User: The target is arginyl-tRNA synthetase from Flavobacterium, possibly just one domain.

Target sequence: MLFNTTYVDNAITREINTLLGKPYSFLKAIQLKGTGSHRMMIEEVSPHFRNVLNTNSDINYANIELRPKGIILHINKGLQNYSWIIPYFKLALFQSETLSIHADGMFIKFRNNQYVRKNYSFLAKILRLKEQFIQSDYVNISNT

Starting nanobody, numbered sequentially: EVQLVESGGGLVQAGGSLRLSCVASGITLSGSFLAWYRQPPGNERDWVATIIDDYTEYADSVKGRFTVSRDNAKNTLYLQMNSLEPEDTATYYCWDYNNKIWGQGTLVTVSS

A model of the two together, with the target as the first chain:
């Protein structure tokens, strides 16, 4: 689910919090050693993003924010900001020639450079948190 | 068809070394996000190490003693374990985050 988040909108904020949980507290963010990634350069996007991103003229950037139930990919296009909301059970990460993030048949690929490499520890953290979340959610579903 | 098979576990005295192997079949490891986990007897499964491309990261309890590596030609993930201690006793599993598959596990027992 993609939102225009250029300006604060309480209805959008509530929907994001419902889907992914509220932002981590300051103390939890310290325990996690940060909840935001470094920015990465967008190289390619799936057709769904075509009307939002212009990959032919300007370099667009994105960074990842951790939430309790998934991630937010924050996308900067000039003066506009968009937020791609991805619950953990929909999230797939691939690192071949490029880092790519996939959900719901959509994807964003990042230029393979030092900015992706600077994020490897953050990506590892996402994967560990995803595994912990899915295991915990499975146990809760089976309790009846 | 798709599987990960761990090996190299066994009984070793404290201070000793072991090298664990995880051989993949039906999938290619070279582009995957890979990890080692361990499950001590009667305890939950704990993260040990992660490898992404040439980046490695370790749990604090094993940093400086364990080294994760991979041989793409052999489609194999390794864990070199040095200076082993009794608290390292566990069943060790390799994990492929992309394919969401665990190995069968290999038991490591460290005697004092």
């Amino acid at each position: 689910m993609l939102f225009n988040t250029t300006y604060v909108d309480n209805a959008i904020t509530r929907e994001i919090n419902t889907l992914l949980g509220k932002p981590y507290s300051f103390l939890k963010a310290i325990q996690l050693k940060g909840t935001g990634s470094h920015r990465m350069m967008i190289e390619e996007v799936s057709p769904h993003f075509r009307n939002v991103l212009n990959t032919n003229s300007d370099i667009n950037y994105a960074n990842i924010e951790l939430r309790p139930k998934g991630i937010i990919l924050h996308i900067n296009k000039g003066l506009q900001n968009y937020s791609w909301i991805i619950p953990y059970f929909k999230l797939a990460l691939f690192q071949s020639e490029t880092l790519s993030i996939h959900a719901d048949g959509m994807f964003i690929k990042f230029r393979n450079n030092q900015y992706v490499r600077k994020n490897y520890s953050f990506l590892a953290k996402i994967l560990r948190l995803k595994e912990q979340f899915i295991q915990s959610d499975y146990v809760n579903i089976s309790n009846t | 068809e798709v599987q990960l098979v761990e090996s190299g576990g066994g009984l070793v005295q404290a201070g000793g070394s072991l090298r664990l192997s995880c051989v993949a079949s039906g999938i290619t490891l070279s582009g995957s996000f890979l990890a080692w986990y361990r499950q001590p007897p009667g305890n939950e499964r704990d993260w040990v190490a992660t490898i992404i491309d040439d980046y490695t990261e370790y749990a604090d309890s094993v940093k400086g003693r364990f080294t994760v590596s991979r041989d793409n030609a052999k489609n194999t993930l390794y864990l070199q374990m040095n200076s082993l201690e009794p608290e390292d006793t566990a069943t060790y599993y390799c994990w492929d985050y992309n394919n969401k598959i665990w190995g069968q596990g290999t038991l490591v027992t460290v005697s004092s």

Expert: All structures and binding changes here are computed predictions, not experimental observations.

User: In CDR2, the binder's Glu57 forms a salt bridge with the target's Arg128. What does E57D do?

Expert: It is predicted to be tolerated, with no gain. The pose shifts and Asp57 keeps the bridge, so a shorter acid seems to serve. The starting design remains the current lead.

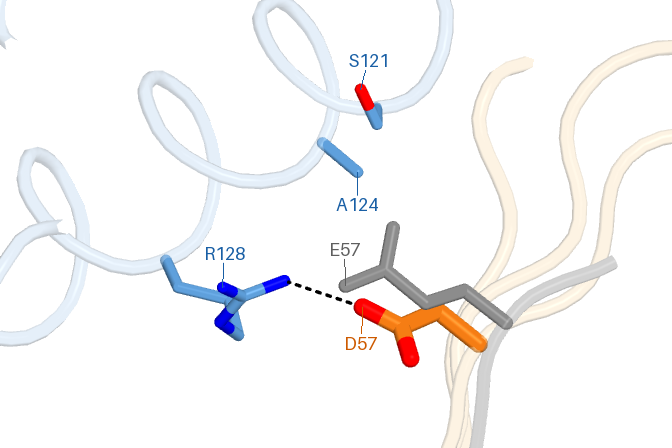
E57D beside target Ser121, Ala124 and Arg128, with the old side chain gray, the new one orange and the target's residues blue. Here and below, any dashes link polar atoms that lie close in one sampled model; some don't hold up in repeat predictions, and the text doesn't count them.

User: Phe33 in CDR1 rests against the target's Leu93, Gln95 and Leu127. What about F33I?

Expert: This variant is predicted to bind more tightly and becomes the current lead. Ile33 touches target Gln95 and Leu127. A compact, branched side chain may fit this largely hydrophobic patch more comfortably than a ring.

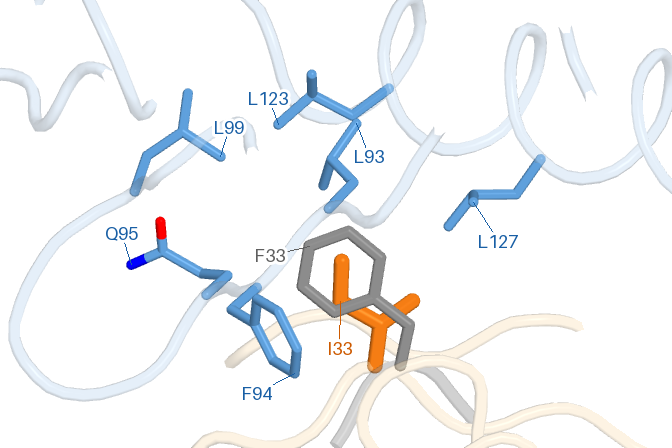
F33I among target Leu93, Phe94, Gln95, Leu99, Leu123 and Leu127.

User: Next come G31W and I52L together. Gly31 in CDR1 grazes target Gln95 and Ser96, while Ile52 in CDR2 lies against target Tyr120 and Ala124.

Expert: The pair ranks lower. Trp31 reaches target Ser96 and Glu97, but Leu52 loses Ala124, and the binder's Tyr55 loses a hydrogen bond to target Ser121. Poorer packing against the helix may be responsible, though this variant cannot separate the changes.

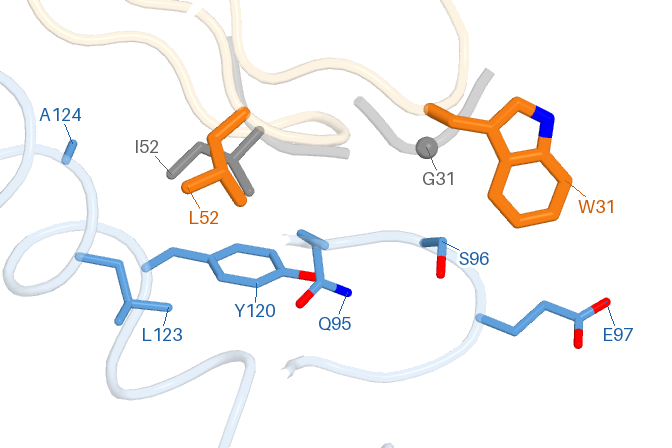
G31W and I52L with target Gln95, Ser96, Glu97, Tyr120, Leu123 and Ala124.

User: And G31E alone, at that lightly touching glycine?

Expert: It ranks level with the current lead, which stays. Glu31 leans on the target's Ser96 without finding a charged partner, suggesting spare room but little to gain.

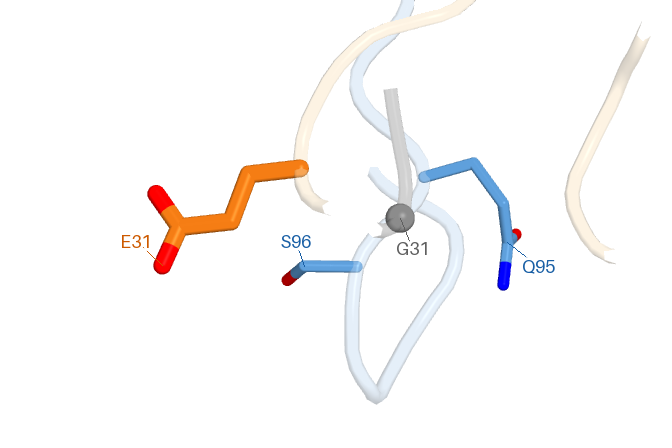
G31E near target Gln95 and Ser96.

User: What about I52R with W95Y? Ile52 meets target Tyr120 and Ala124, and the binder's Trp95 in CDR3 just brushes target Glu131.

Expert: The combination is predicted to be severely damaging. No reliable bound arrangement emerges, so there are no new contacts to read. Burying a long, charged arginine in a nonpolar spot could be costly, but Tyr95 may also contribute.

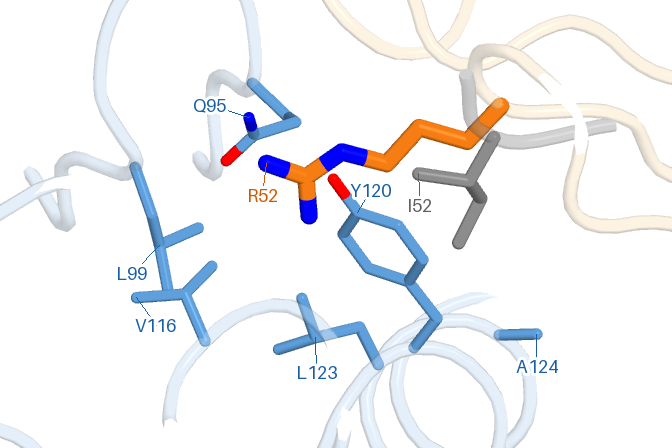
I52R, laid onto the earlier design's pose, with target Gln95, Leu99, Val116, Tyr120, Leu123 and Ala124.

User: Suppose G31W is paired with K100S. Gly31 skims the target's loop at Ser96, and Lys100 in CDR3 sits near the target's similarly charged Lys130.

Expert: Predicted binding is essentially unchanged, and neither change is kept. Trp31 touches target Ser96, Ser100 has no stable partner, and the binder's Tyr55 loses its bond to target Ser121. Any relief of charge repulsion may be small or offset.

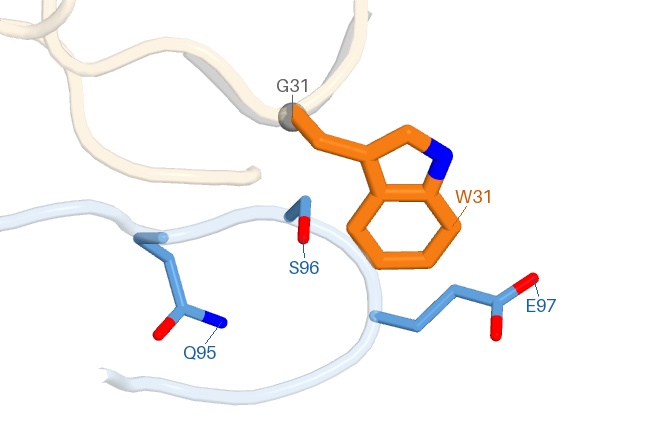
G31W beside target Gln95, Ser96 and Glu97.

User: Asn98 in CDR3 contacts the target's Phe94. How does N98Y fare?

Expert: It is predicted to be tolerated but no better, so Asn98 stays. Tyr98 meets the same phenylalanine, and its ring apparently adds little.

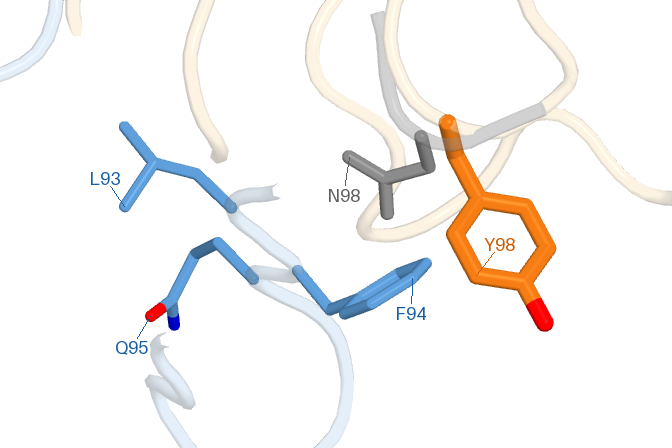
N98Y alongside target Leu93, Phe94 and Gln95.

User: Now Y55F with N98T. Tyr55 in CDR2 touches target Tyr120 and Ser121, hydrogen bonding to the serine, and Asn98 touches target Phe94.

Expert: This variant scores above the current lead and replaces it. Phe55 keeps the packing without the hydrogen bond. Thr98 retains Phe94 and bonds to the backbone of target Leu93. The binder's Gly31 also gains a backbone-to-backbone bond with target Gln95, and its Tyr97 reaches target Glu131. Securing the target's strand plausibly helps, although neither change is isolated.

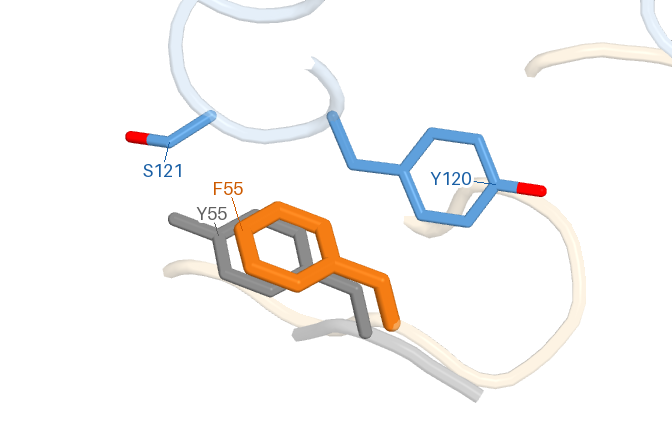
Y55F next to target Tyr120 and Ser121.

User: What if T98I replaces that threonine, which holds the target's Leu93 backbone and touches Phe94?

Expert: It is predicted to weaken binding, so Thr98 stays. Ile98 still touches Phe94, but the Leu93 bond disappears, as does the binder's Gly31 bond to target Gln95. Isoleucine is branched like threonine but lacks its hydroxyl, which points to that group as the anchor.

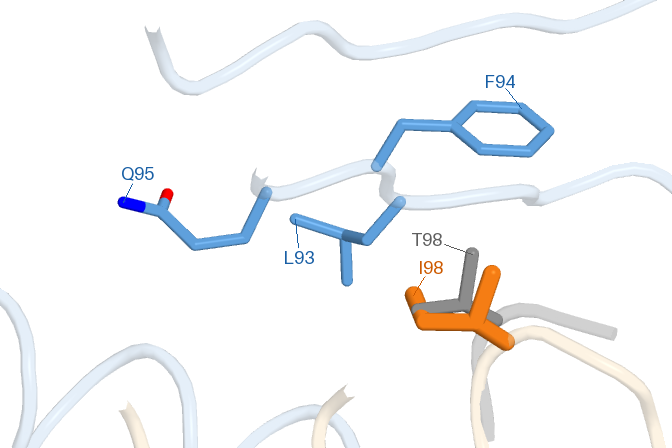
T98I against target Leu93, Phe94 and Gln95.

User: How about I52K with Y97W? Ile52 now contacts target Gln95, Tyr120 and Ala124, and Tyr97 in CDR3 contacts target Leu127 and Glu131.

Expert: They rank far lower, with no trustworthy model of the complex. As with arginine, a charge at binder position 52 is a plausible cause, but the larger ring at 97 could also interfere.

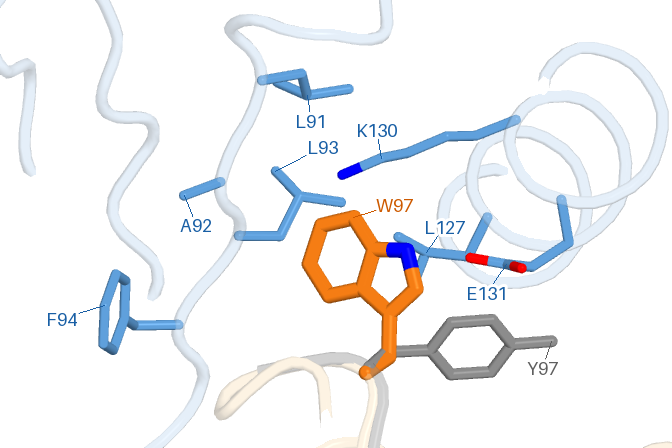
Y97W, laid onto the earlier design's pose, with target Leu91, Ala92, Leu93, Phe94, Leu127, Lys130 and Glu131.

User: Asp53 in CDR2 leans on the target's Tyr120. What does D53N do?

Expert: It scores about even and is not carried forward. Asn53 hydrogen bonds to Tyr120, while the binder's Ile52 loses target Ala124. The negative charge seems dispensable.

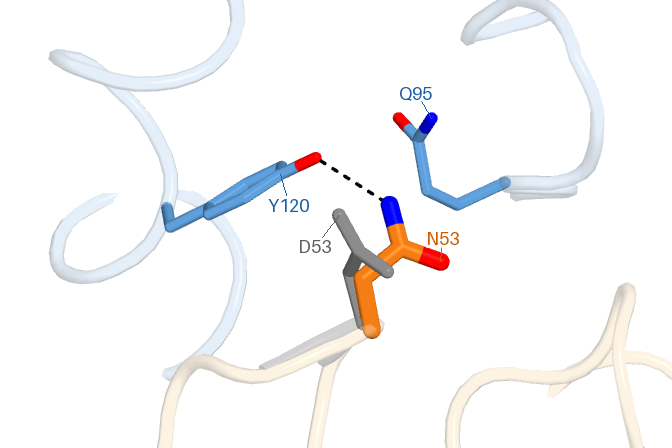
D53N near target Gln95 and Tyr120.

User: Consider G31A with F55I. Gly31 bonds through its backbone to target Gln95, and Phe55 covers target Tyr120 and Ser121.

Expert: This variant is predicted to bind much more weakly. Ala31 loses the backbone bond and Ile55 keeps only Tyr120. The binder's Glu57 also loses its bridge to target Arg128, and its Thr98 loses the bond to target Leu93. Such scattered losses suggest the whole binder sits differently, perhaps for lack of the ring at 55, though either change could contribute.

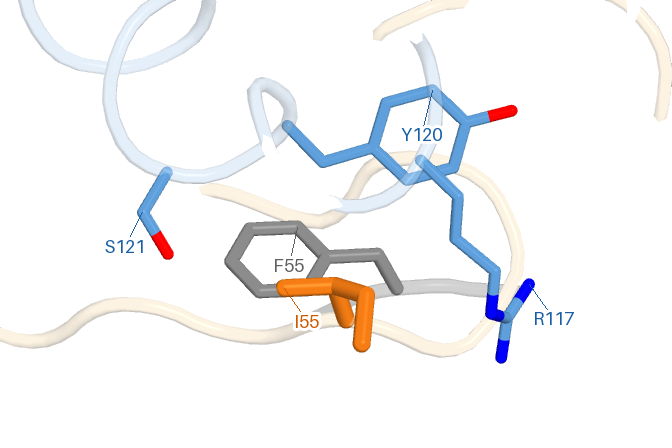
F55I with target Arg117, Tyr120 and Ser121.

User: What about I52L alone, where isoleucine meets target Gln95, Tyr120 and Ala124?

Expert: It scores below the current lead. Leu52 trades Ala124 for target Leu123, the binder's Thr50 also loses Ala124, and its Glu57 loses a hydrogen bond to target Ser121. The two side chains are the same size, so branching probably matters. This may also explain the earlier result with G31W and I52L.

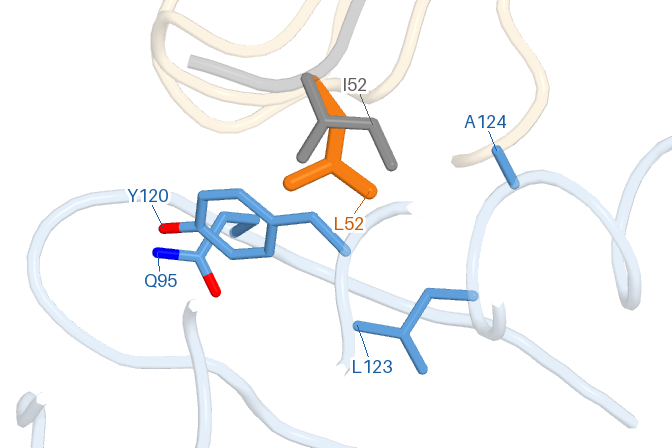
I52L among target Gln95, Tyr120, Leu123 and Ala124.

User: And I52A with F55Y? Both original residues touch target Tyr120, with Ile52 also on Gln95 and Ala124, and Phe55 on Ser121.

Expert: The pair is predicted to be highly damaging, and no dependable pose is found. Earlier leads accommodate Tyr55, so suspicion falls on Ala52, which would leave a gap in the packing.

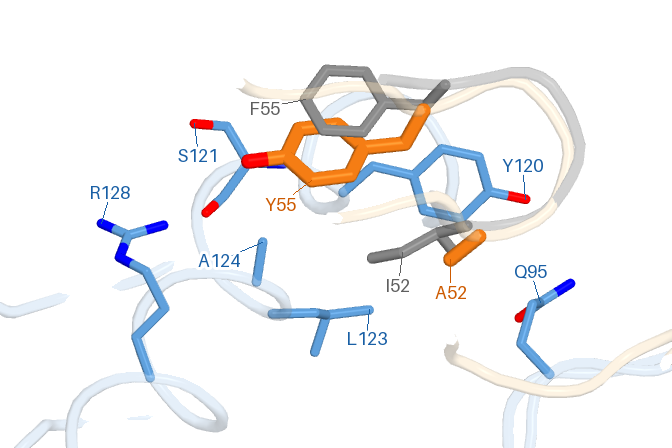
I52A and F55Y, laid onto the earlier design's pose, with target Gln95, Tyr120, Ser121, Leu123, Ala124 and Arg128.

User: Lys100 still sits near the target's Lys130. What happens with K100W?

Expert: The ranking hardly moves, and the current lead stands. Trp100 spreads over target Lys130, Glu131 and Ile134, while the binder's Trp102 takes over from Tyr97 at Glu131. The contacts don't explain why this brings no gain.

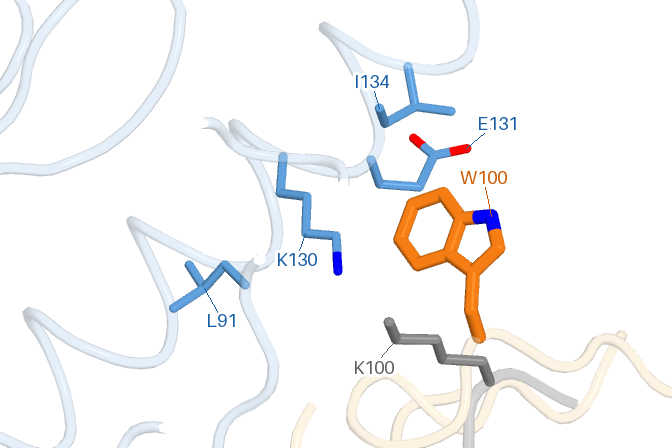
K100W beside target Leu91, Lys130, Glu131 and Ile134.

User: Next is F55L with E57Q. Phe55 lies on target Tyr120 and Ser121, and Glu57 bonds to Ser121 and bridges to Arg128.

Expert: Together they are predicted to weaken binding sharply. Leu55 touches only Tyr120. Gln57 hydrogen bonds to Ser121 and Arg128 but, being neutral, forms no salt bridge. Losing the ring, the charge or both could account for the drop.

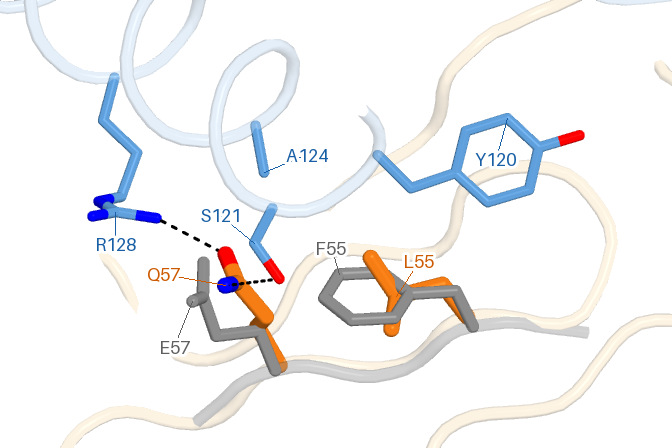
F55L and E57Q with target Tyr120, Ser121, Ala124 and Arg128.

User: What about F55Y with K100S, given Phe55 on target Tyr120 and Ser121, and Lys100 near target Lys130?

Expert: This combination is predicted to be advantageous and becomes the current lead. Tyr55 keeps both contacts, and Ser100 only grazes Lys130. The binder's Ile52 gains target Leu123 and its Thr98 packs against target Leu93, though some contacts with target Ala124 and Glu131 go. Easing repulsion may help, but earlier variants lacking Lys100 show no gain, so neither change can take the credit alone.

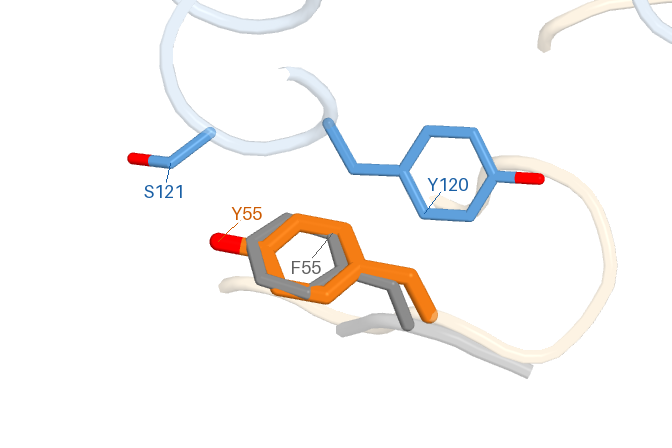
F55Y against target Tyr120 and Ser121.

User: And G31T with D53S? Gly31 has its backbone bond to target Gln95, and Asp53 touches target Tyr120.

Expert: They are predicted to be neutral and are not kept. Thr31 preserves the bond and adds target Ser96, while Ser53 makes only faint contact with Gln95 and Tyr120. That bond evidently does not require glycine.

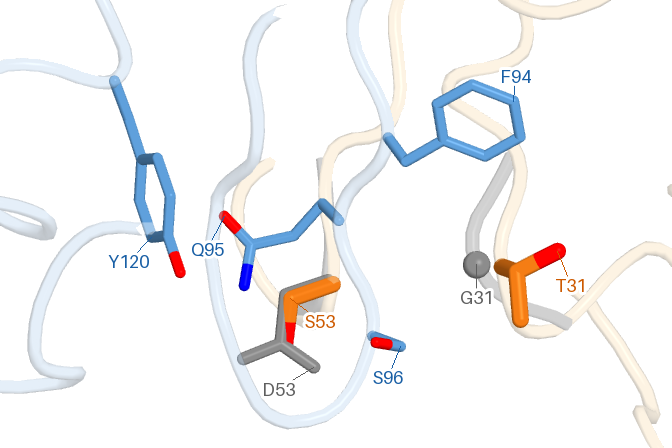
G31T and D53S near target Phe94, Gln95, Ser96 and Tyr120.

User: Which design ranks highest overall?

Expert: The one carrying F33I, N98T and K100S, with Tyr55 restored. It is predicted to bind much more tightly than the start, with a confidently modelled interface.

Its sequence: EVQLVESGGGLVQAGGSLRLSCVASGITLSGSILAWYRQPPGNERDWVATIIDDYTEYADSVKGRFTVSRDNAKNTLYLQMNSLEPEDTATYYCWDYTNSIWGQGTLVTVSS

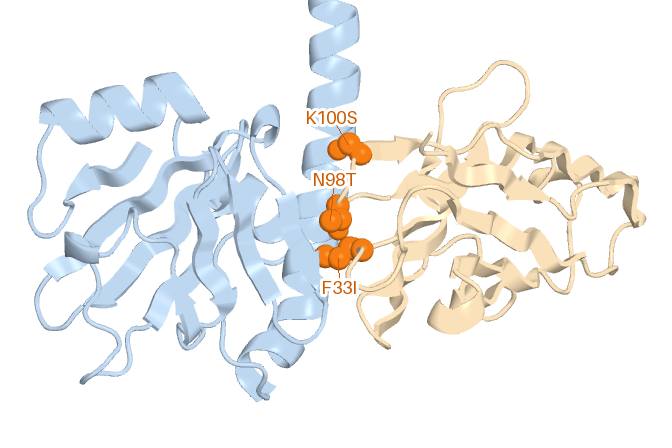
The final complex, target pale blue and binder pale orange, with side chains that differ from the start as orange spheres.

User: What does this target want from a binder?

Expert: The predictions favor close-fitting hydrophobic side chains between the target's Leu93 to Gln95 strand and its Tyr120 to Glu131 helix, with polar anchors around them. On the binder, that means isoleucine at 33 and 52, threonine at 98 to hold the strand's backbone, an aromatic ring at 55 against target Tyr120, and an acid at 57 facing target Arg128. The binder's Tyr37, Trp47, Tyr97 and Trp102 add packing along the helix.

Binder positions 31, 53 and 100 look more permissive, although extra bulk at 31 or 100 brings no predicted gain. The clearest changes to avoid are leucine at 52 and isoleucine at 98. Charged or tiny residues at 52, aliphatic ones at 55 and a neutral one at 57 also look unfavorable, though that evidence comes only from paired changes.